Ranked nanobody variants against a bacterial VOC family protein

The target is a bacterial protein of the vicinal oxygen chelate (VOC) family, or possibly one domain of it.

Target sequence: MTKSDELDVIHHAAIPVTDVAASVIWYQQHFRCVVAYQDATWALLKFANVSLALVTPGQHPPHLGVLHEHAEQFGALTTHRDKTRSIYVPDPDGNQIEIMDTQSVKR

Starting nanobody (VHH) sequence: EVQLVESGGGLVQPGGSLTLSCAASGSTVSDLVMAWYRQAPGKKRELVAGISINGNTRYMDSVKGRFTISRDNAKNSVYLQMNSLRAEDTAVYYCAADEYIGYNVWSYWGQGTLVTVSS

Co-folded model of the target and the binder:
């Protein structure tokens, strides 16, 4: 999909769950989605348009992941094990936003 | 470019077994979310089995206990072992793959391999 330069892309949402395995089962029973990753503390589900992360809040903060061409304007980026680069910043209400370097995310 | 090529389809009697293979090139299967889909004539394509990058597997209800998805990094391939085959398993089977952290879904598809279960 070729995205226009007029609008930015929300890559994923991370929502809190108490039991990752049980929640993955619930989502797959109700929705057509694919498990991209799963361990005891979080999972990543791919939907047609966005990814949904199921996180245990004590291990991983709930957040919204947004692709940005100039993520470094928000601060020093962390390079993660999967080679993606991002920084977490709070919005005015304290919601965590992961600003992701678009160039580090495979299409 | 990532390319996927399925093989192993054929004619089998009910109760029989087949192993489907999906050979990848252009990327390492350990970096890909992989799945098998199938499509019977006149029906929508449906997800049969999936494997996450760290090995978690999921199966549609009608194949649980009969089908097994697996990954072999040395051969850069994904397999679908199909046991106790039934007439309703007759379909063209497709291998699909996507990037773990990418934002497109099912970027890569194979050409399909036909499985016929004939009583």
């Amino acid at each position: 999909m070729t995205k226009s330069d007029e609008l930015d892309v929300i890559h994923h949402a991370a929502i809190p769950v108490t039991d990752v395995a049980a929640s993955v089962i619930w989502y797959q029973q109700h929705f057509r989605c694919v498990v991209a990753y799963q361990d005891a503390t979080w999972a990543l589900l791919k939907f047609a348009n966005v990814s949904l992360a199921l996180v245990t809040p004590g291990q991983h903060p709930p957040h919204l992941g947004v692709l940005h061409e100039h993520a470094e304007q928000f601060g020093a980026l962390t390079t993660h094990r999967d080679k993606t680069r991002s920084i977490y910043v709070p919005d005015p209400d304290g919601n965590q936003i992961e600003i992701m370097d678009t160039q580090s995310v495979k299409r | 470019e990532v390319q996927l090529v399925e093989s192993g389809g054929g004619l089998v009697q009910p109760g029989g077994s087949l192993t489907l293979s999906c050979a990848a090139s252009g990327s390492t299967v350990s970096d890909l979310v992989m799945a098998w889909y199938r499509q019977a004539p006149g029906k929508k394509r449906e997800l049969v089995a999936g494997i996450s990058i760290n090995g978690n597997t999921r199966y549609m209800d009608s194949v649980k206990g009969r089908f097994t998805i697996s990954r072999d990094n040395a051969k850069n391939s994904v397999y679908l072992q199909m046991n106790s085959l039934r007439a309703e398993d007759t379909a063209v089977y497709y291998c699909a793959a996507d990037e773990y952290i990418g934002y497109n879904v099912w970027s890569y598809w194979g050409q399909g391999t036909l499985v016929t279960v004939s009583s």

The site combines target strands, including H11, V34 to Q38 and K46, with helical Q28 and loop residues such as V9, D82 and V105 to R107. Numbering is sequential along each chain and follows no antibody scheme. All structures and binding effects described here are computed rather than measured. Each candidate is made from, and compared with, the best design so far, called the parent.

Candidate 1 changes S to I at position 52 and N to S at position 54, both in the binder's CDR2 loop. The starting design cannot be placed reliably on the target, so its residues have no assignable contacts. The model says the pair weakens the interface. The candidate's placement is also uncertain, leaving no structural explanation.

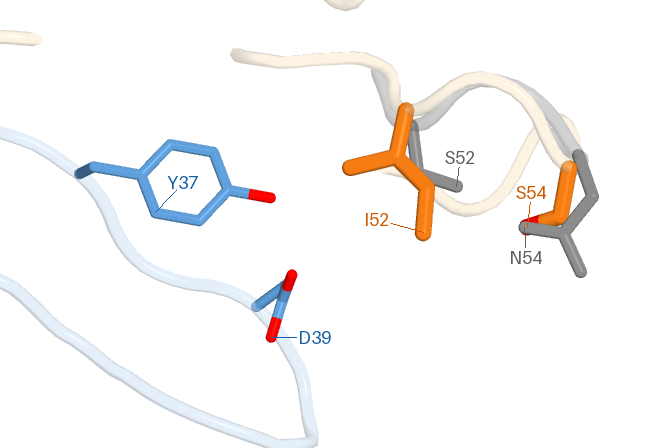
S to I at position 52 and N to S at position 54 near target Y37 and D39, with the parent overlaid on the new pose, old side chains gray, new ones orange and target residues blue. Only one of the repeated predictions is pictured each time, with dashes for its possible hydrogen bonds; some don't hold up in repeat predictions, and the text doesn't count them.

Candidate 2 changes V to N at position 33 in CDR1, exchanging a small hydrophobic side chain for an amide. It is predicted to bind worse. No dependable pose shows why.

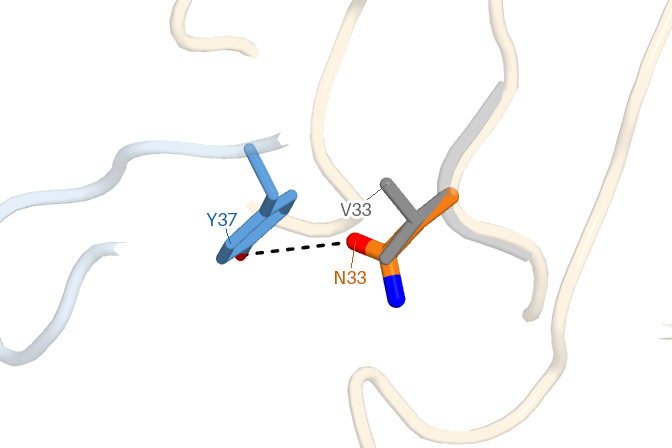
V to N at position 33 near target Y37, with the parent overlaid on the new pose.

Candidate 3 changes G to Q at position 102 and W to Y at position 106, both in CDR3. Its computed affinity is lower than the parent's. The binding mode remains undefined, and either change could be responsible.

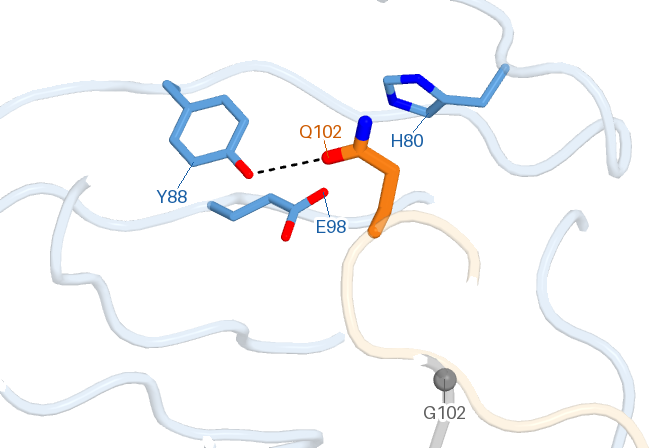
G to Q at position 102 with target H80, Y88 and E98, parent superimposed.

Candidate 4 changes R to L at position 58 in CDR2 and N to D at position 104 in CDR3, making the binder more negative. Modeling suggests that it loses affinity. There are no trustworthy contacts to interpret.

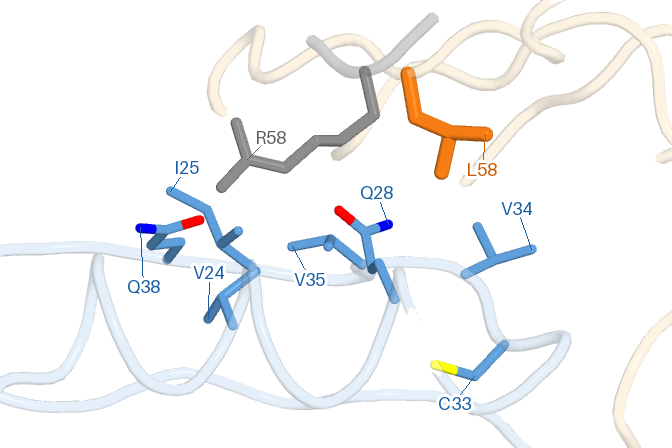
R to L at position 58 with target residues including Q28, V34 and V35.

Candidate 5 changes S to L at position 52 and Y to W at position 103, enlarging side chains in CDR2 and CDR3. Predicted engagement of the target wanes. Whether the added bulk is to blame is unclear, since the pose is unresolved.

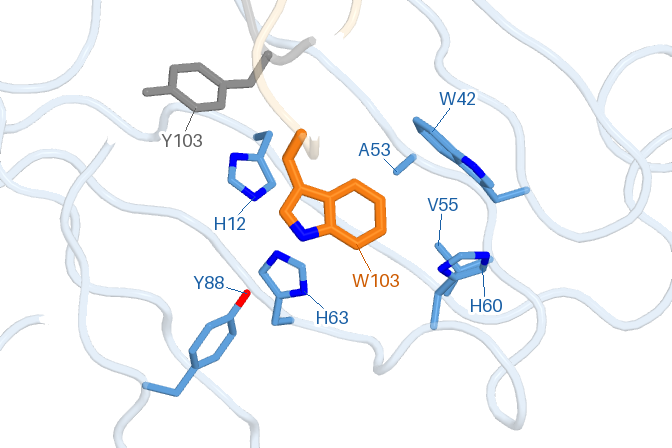
Y to W at position 103 with target H12, W42, H60 and H63, parent superimposed.

Candidate 6 makes the conservative changes I to L at position 53 in CDR2 and W to Y at position 106. In the model, they weaken the interface, again without a settled pose. Both candidates carrying binder Y106 fall behind, but neither isolates it.

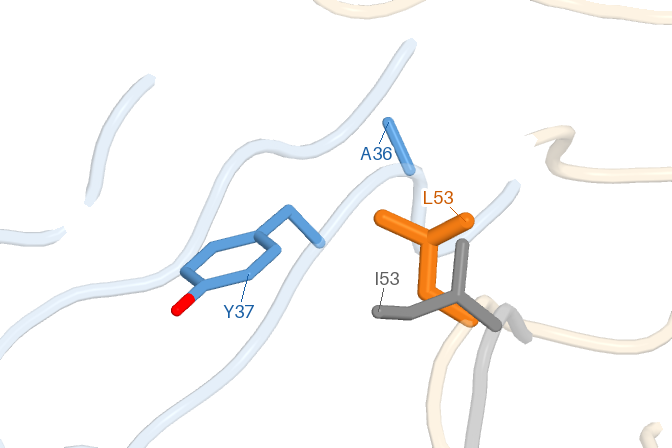
I to L at position 53 with target A36 and Y37, parent superimposed.

Candidate 7 changes V to D at position 105, putting a negative charge in CDR3. It is expected to bind about as well as the parent. Its placement stays uncertain, and the change is not kept.

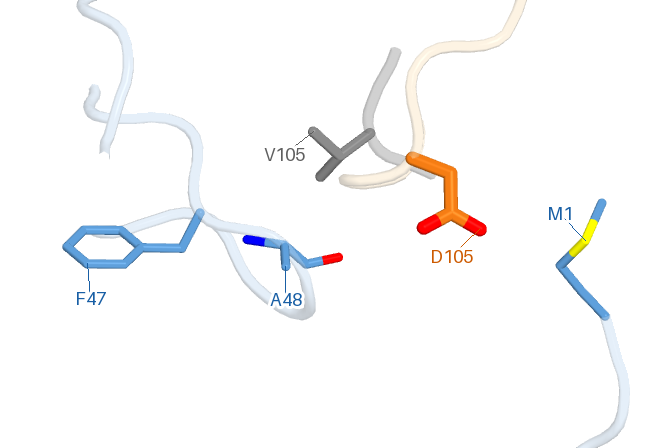
V to D at position 105 with target M1, F47 and A48.

Candidate 8 changes S to L at position 52 and R to H at position 58, both in CDR2. Predicted affinity is lower, with no reliable contacts to account for it. The starting design remains the parent.

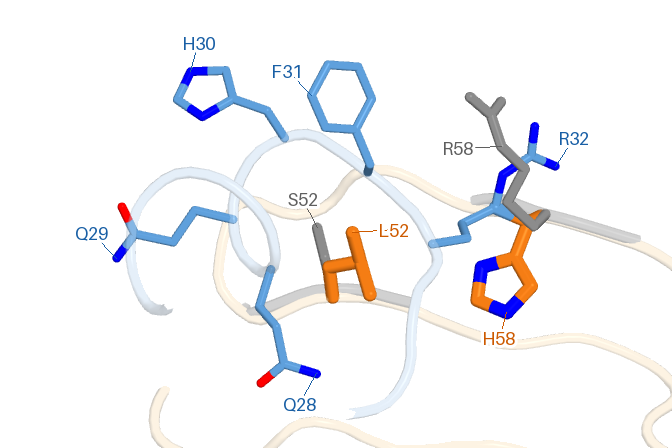
R to H at position 58 and S to L at position 52 with target Q28 to R32, parent superimposed.

Candidate 9 changes R to N at position 58, replacing a long cation with a short neutral amide. Modeling suggests that the binder gains affinity, and this candidate becomes the parent. A credible pose now appears, with binder N58 resting against target Q28. A compact polar group probably fits beside this helix more easily than arginine does.

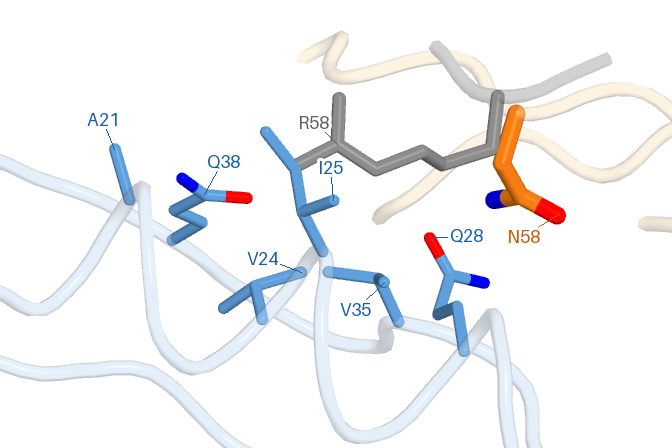
R to N at position 58 with target residues including V24, I25 and Q28.

Candidate 10 changes N to V at position 56 in CDR2, where the asparagine lies against target Q38. Modeled engagement intensifies, and the change is carried forward. Valine keeps the Q38 contact, while binder I101 shifts from target D82 to H11. A nonpolar side chain may be cheaper to bury where the amide made no hydrogen bond to the target, although the CDR3 shift could also contribute.

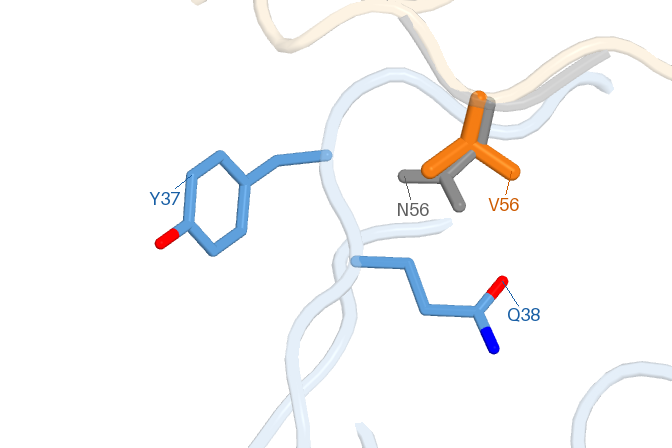
N to V at position 56 with target Y37 and Q38.

Candidate 11 changes V to D at position 105, where the binder's valine now contacts target K46 and A48. The model says this greatly strengthens the interface, and the candidate becomes the parent. The aspartate itself only grazes target A48. Elsewhere, binder V33 meets target K46, framework L47 meets target V34, and binder Y103 trades a backbone hydrogen bond with target K106 for packing against it. Binder I101 loses its contact with target H11.

The aspartate's own contact does not explain so large a gain, which may reflect a reseating of the binder or a general attraction to nearby basic target residues. The same change is neutral in candidate 7, so its value appears to depend on the CDR2 changes made since.

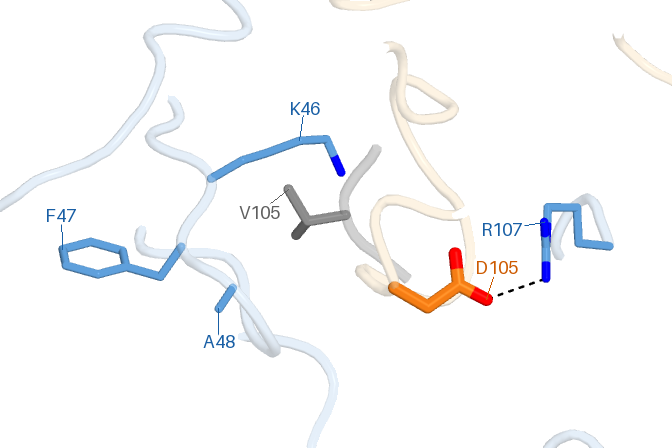
V to D at position 105 with target K46, F47, A48 and R107.

Candidate 12 changes N to G at position 104. The asparagine hydrogen bonds to target K46, S51 and the H11 backbone, and touches N49 and V50. The variant is predicted to bind much as before, and the parent stays. The glycine backbone bonds to target K46 and the N49 backbone, and the backbone of binder I101 picks up target H11. Binder V56 and Y100 reach target V35 and D82 respectively, while binder V33, D98 and E99 give up contacts with target K46. These gains and losses plausibly cancel.

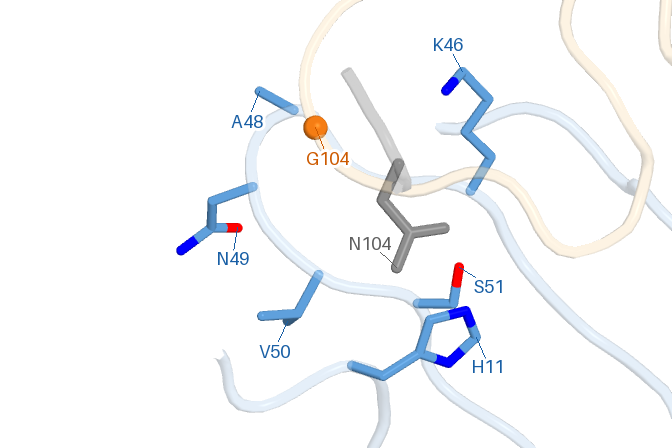
N to G at position 104 with target H11, K46 and A48 to S51.

Candidate 13 changes N back to R at position 58, where the asparagine both touches and hydrogen bonds to target Q28. Computed affinity is lower, so asparagine stays. Arginine still lies against Q28 but bonds to its backbone, and binder N104 loses its bond to the target H11 backbone. As candidate 9 also suggests, the longer side chain may fit only at a cost to the rest of the interface.

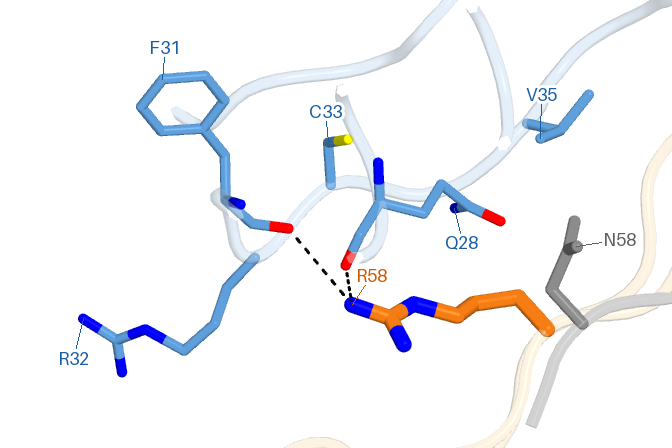
N to R at position 58 with target Q28, F31, R32, C33 and V35.

Candidate 14 changes E to Y at position 99 and N to G at position 104, both in CDR3. The glutamate touches target K106 and bonds through its backbone to K46, while the asparagine bonds to target H11, K46 and S51. Modeling suggests a gain in affinity, and both changes are carried forward.

Binder Y99 lies against target K106 and R107, and G104 bonds through its backbone to target K46. Binder Y100 leaves target A36 to touch and hydrogen bond to D82, binder V56 reaches target V35, and binder V33 and D98 lose their packing with target K46. Since glycine alone is neutral on the same parent, the tyrosine probably supplies the gain, perhaps with help from the more flexible loop. An aromatic ring offers a broad surface to long lysine and arginine side chains.

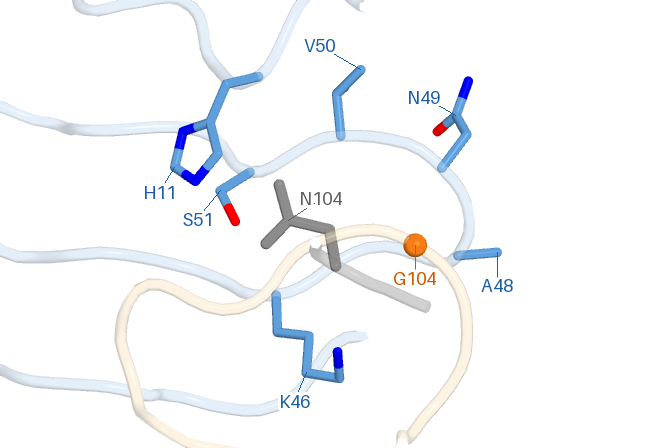
N to G at position 104 in candidate 14, with target H11, K46 and A48 to S51.

Candidate 15 changes S to D at position 107 in CDR3, where the serine hydrogen bonds to target R107. Predicted engagement persists essentially unchanged, and serine is kept. The aspartate forms a salt bridge with the same arginine. The cost of stripping water from the charges may offset their attraction.

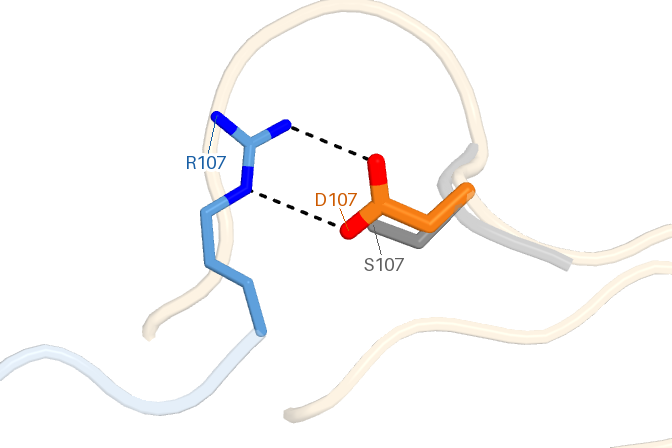
S to D at binder position 107 with target R107.

Candidate 16 changes Y to F at position 100 and I to R at position 101 in CDR3. The tyrosine touches target L44 and D82 and hydrogen bonds to the latter. The isoleucine touches target H11, T84 and V105, with its backbone bonded to H11. The model says the interface is about as strong as before, and the parent stays. Binder F100 sits against target Y37, W42 and L44, while R101 keeps target H11 and T84 and forms a salt bridge with D82. Neither R101 nor binder Y103 now touches target V105. The new charge pair may compensate for the lost hydroxyl bond and packing, but neither change is tested alone.

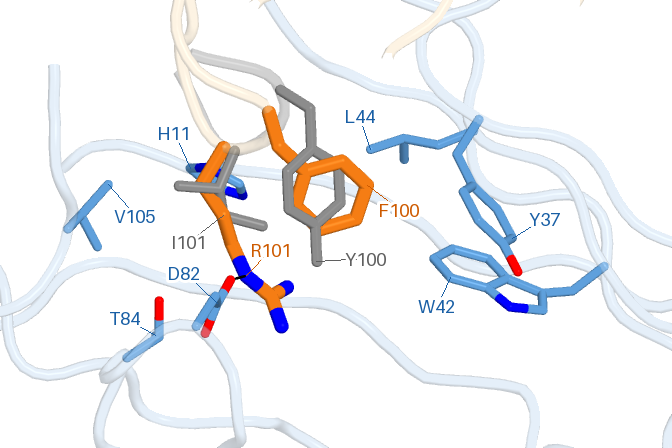
Y to F at position 100 and I to R at position 101 with target residues including H11, W42, L44 and D82.

Candidate 17 changes Y to T at position 103. The tyrosine contacts target V9, H11, L67, V105 and R107, and bonds to R107 through both backbone and side chain. The variant is expected to bind worse and is set aside. Threonine reaches only target V9 and H11. Binder D31 gains a salt bridge with target K106 and binder D98 gains packing with target K46, but these apparently cannot replace the ring's contacts.

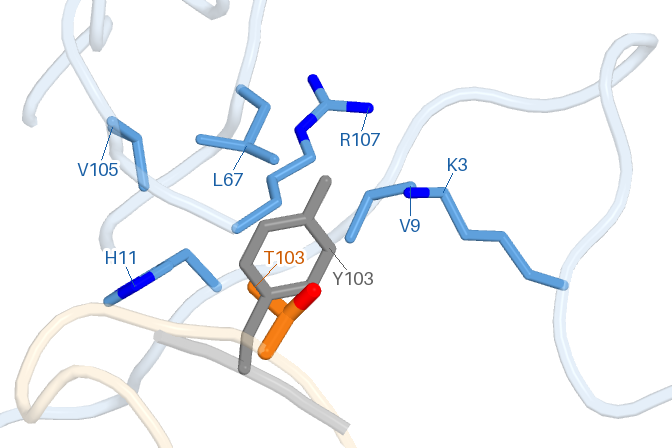
Y to T at position 103 with target residues including V9, H11, L67 and R107.

Candidate 18 changes G to L at position 104, where the glycine backbone bonds to target K46. Computed affinity is far lower, and glycine stays. Leucine touches target V9 but loses the K46 bond. Also lost are the bonds from binder Y100 to target D82 and from binder I101 to target H11, along with binder Y103's contact with target V9. Binder G102 bonds to target H11 instead, and D98 leans on target K46. Because asparagine and glycine are both tolerated, the likely problem is a bulky nonpolar group displacing its CDR3 neighbors.

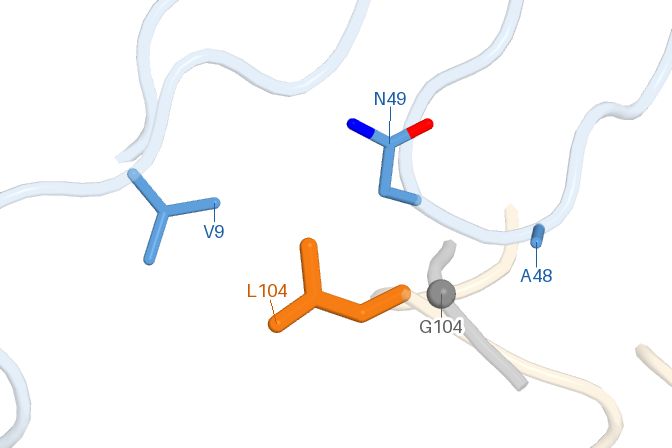
G to L at position 104 with target V9, A48 and N49.

Candidate 19 changes Y to V at position 103, where the tyrosine spans target V9, H11, L67, V105 and R107. Modeling suggests that the binder loses affinity, and the parent stays. Valine touches only target H11, and binder Y108 loses its packing and hydrogen bond with target R107. Polar threonine and nonpolar valine both fall short, which points to a need for tyrosine's reach and possibly its hydroxyl.

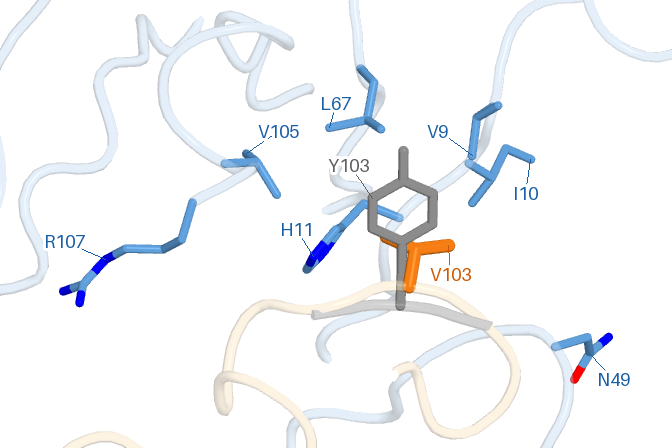
Y to V at position 103 with target residues including V9, H11, L67 and R107.

The best design overall is candidate 14, which ranks far above the start and has a confidently predicted interface. It carries N to V at position 56, R to N at position 58, E to Y at position 99, N to G at position 104 and V to D at position 105.

Final sequence: EVQLVESGGGLVQPGGSLTLSCAASGSTVSDLVMAWYRQAPGKKRELVAGISINGVTNYMDSVKGRFTISRDNAKNSVYLQMNSLRAEDTAVYYCAADYYIGYGDWSYWGQGTLVTVSS

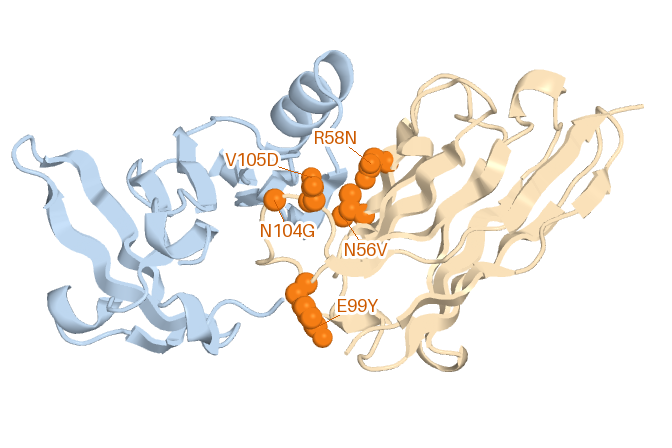
The whole final complex, with the target pale blue, the binder pale orange and side chains that differ from the start as orange spheres.

The predictions favor a binder whose CDR2 lies along target V35 to Q38, with the backbone of binder I53 bonded to that of target A36. In this loop they prefer a small nonpolar valine at position 56 and a short neutral amide at position 58, beside target Q28. CDR3 carries most of the remaining interface. It favors tyrosine at position 99 against target K106 and R107, and tyrosine at position 103 reaching from target V9 and H11 to R107. Aspartate is strongly preferred to valine at binder position 105 once the CDR2 changes are present, despite little direct contact. Binder D98 pairs with target K46, and target D82 can take a partner from either binder position 100 or 101. Position 104 accepts glycine or asparagine, and position 107 serine or aspartate.

The predictions argue against arginine at binder position 58, small branched side chains at position 103 and, most strongly, a bulky leucine at position 104. Asparagine at position 33 is also disfavored, although it is tested only in the starting design.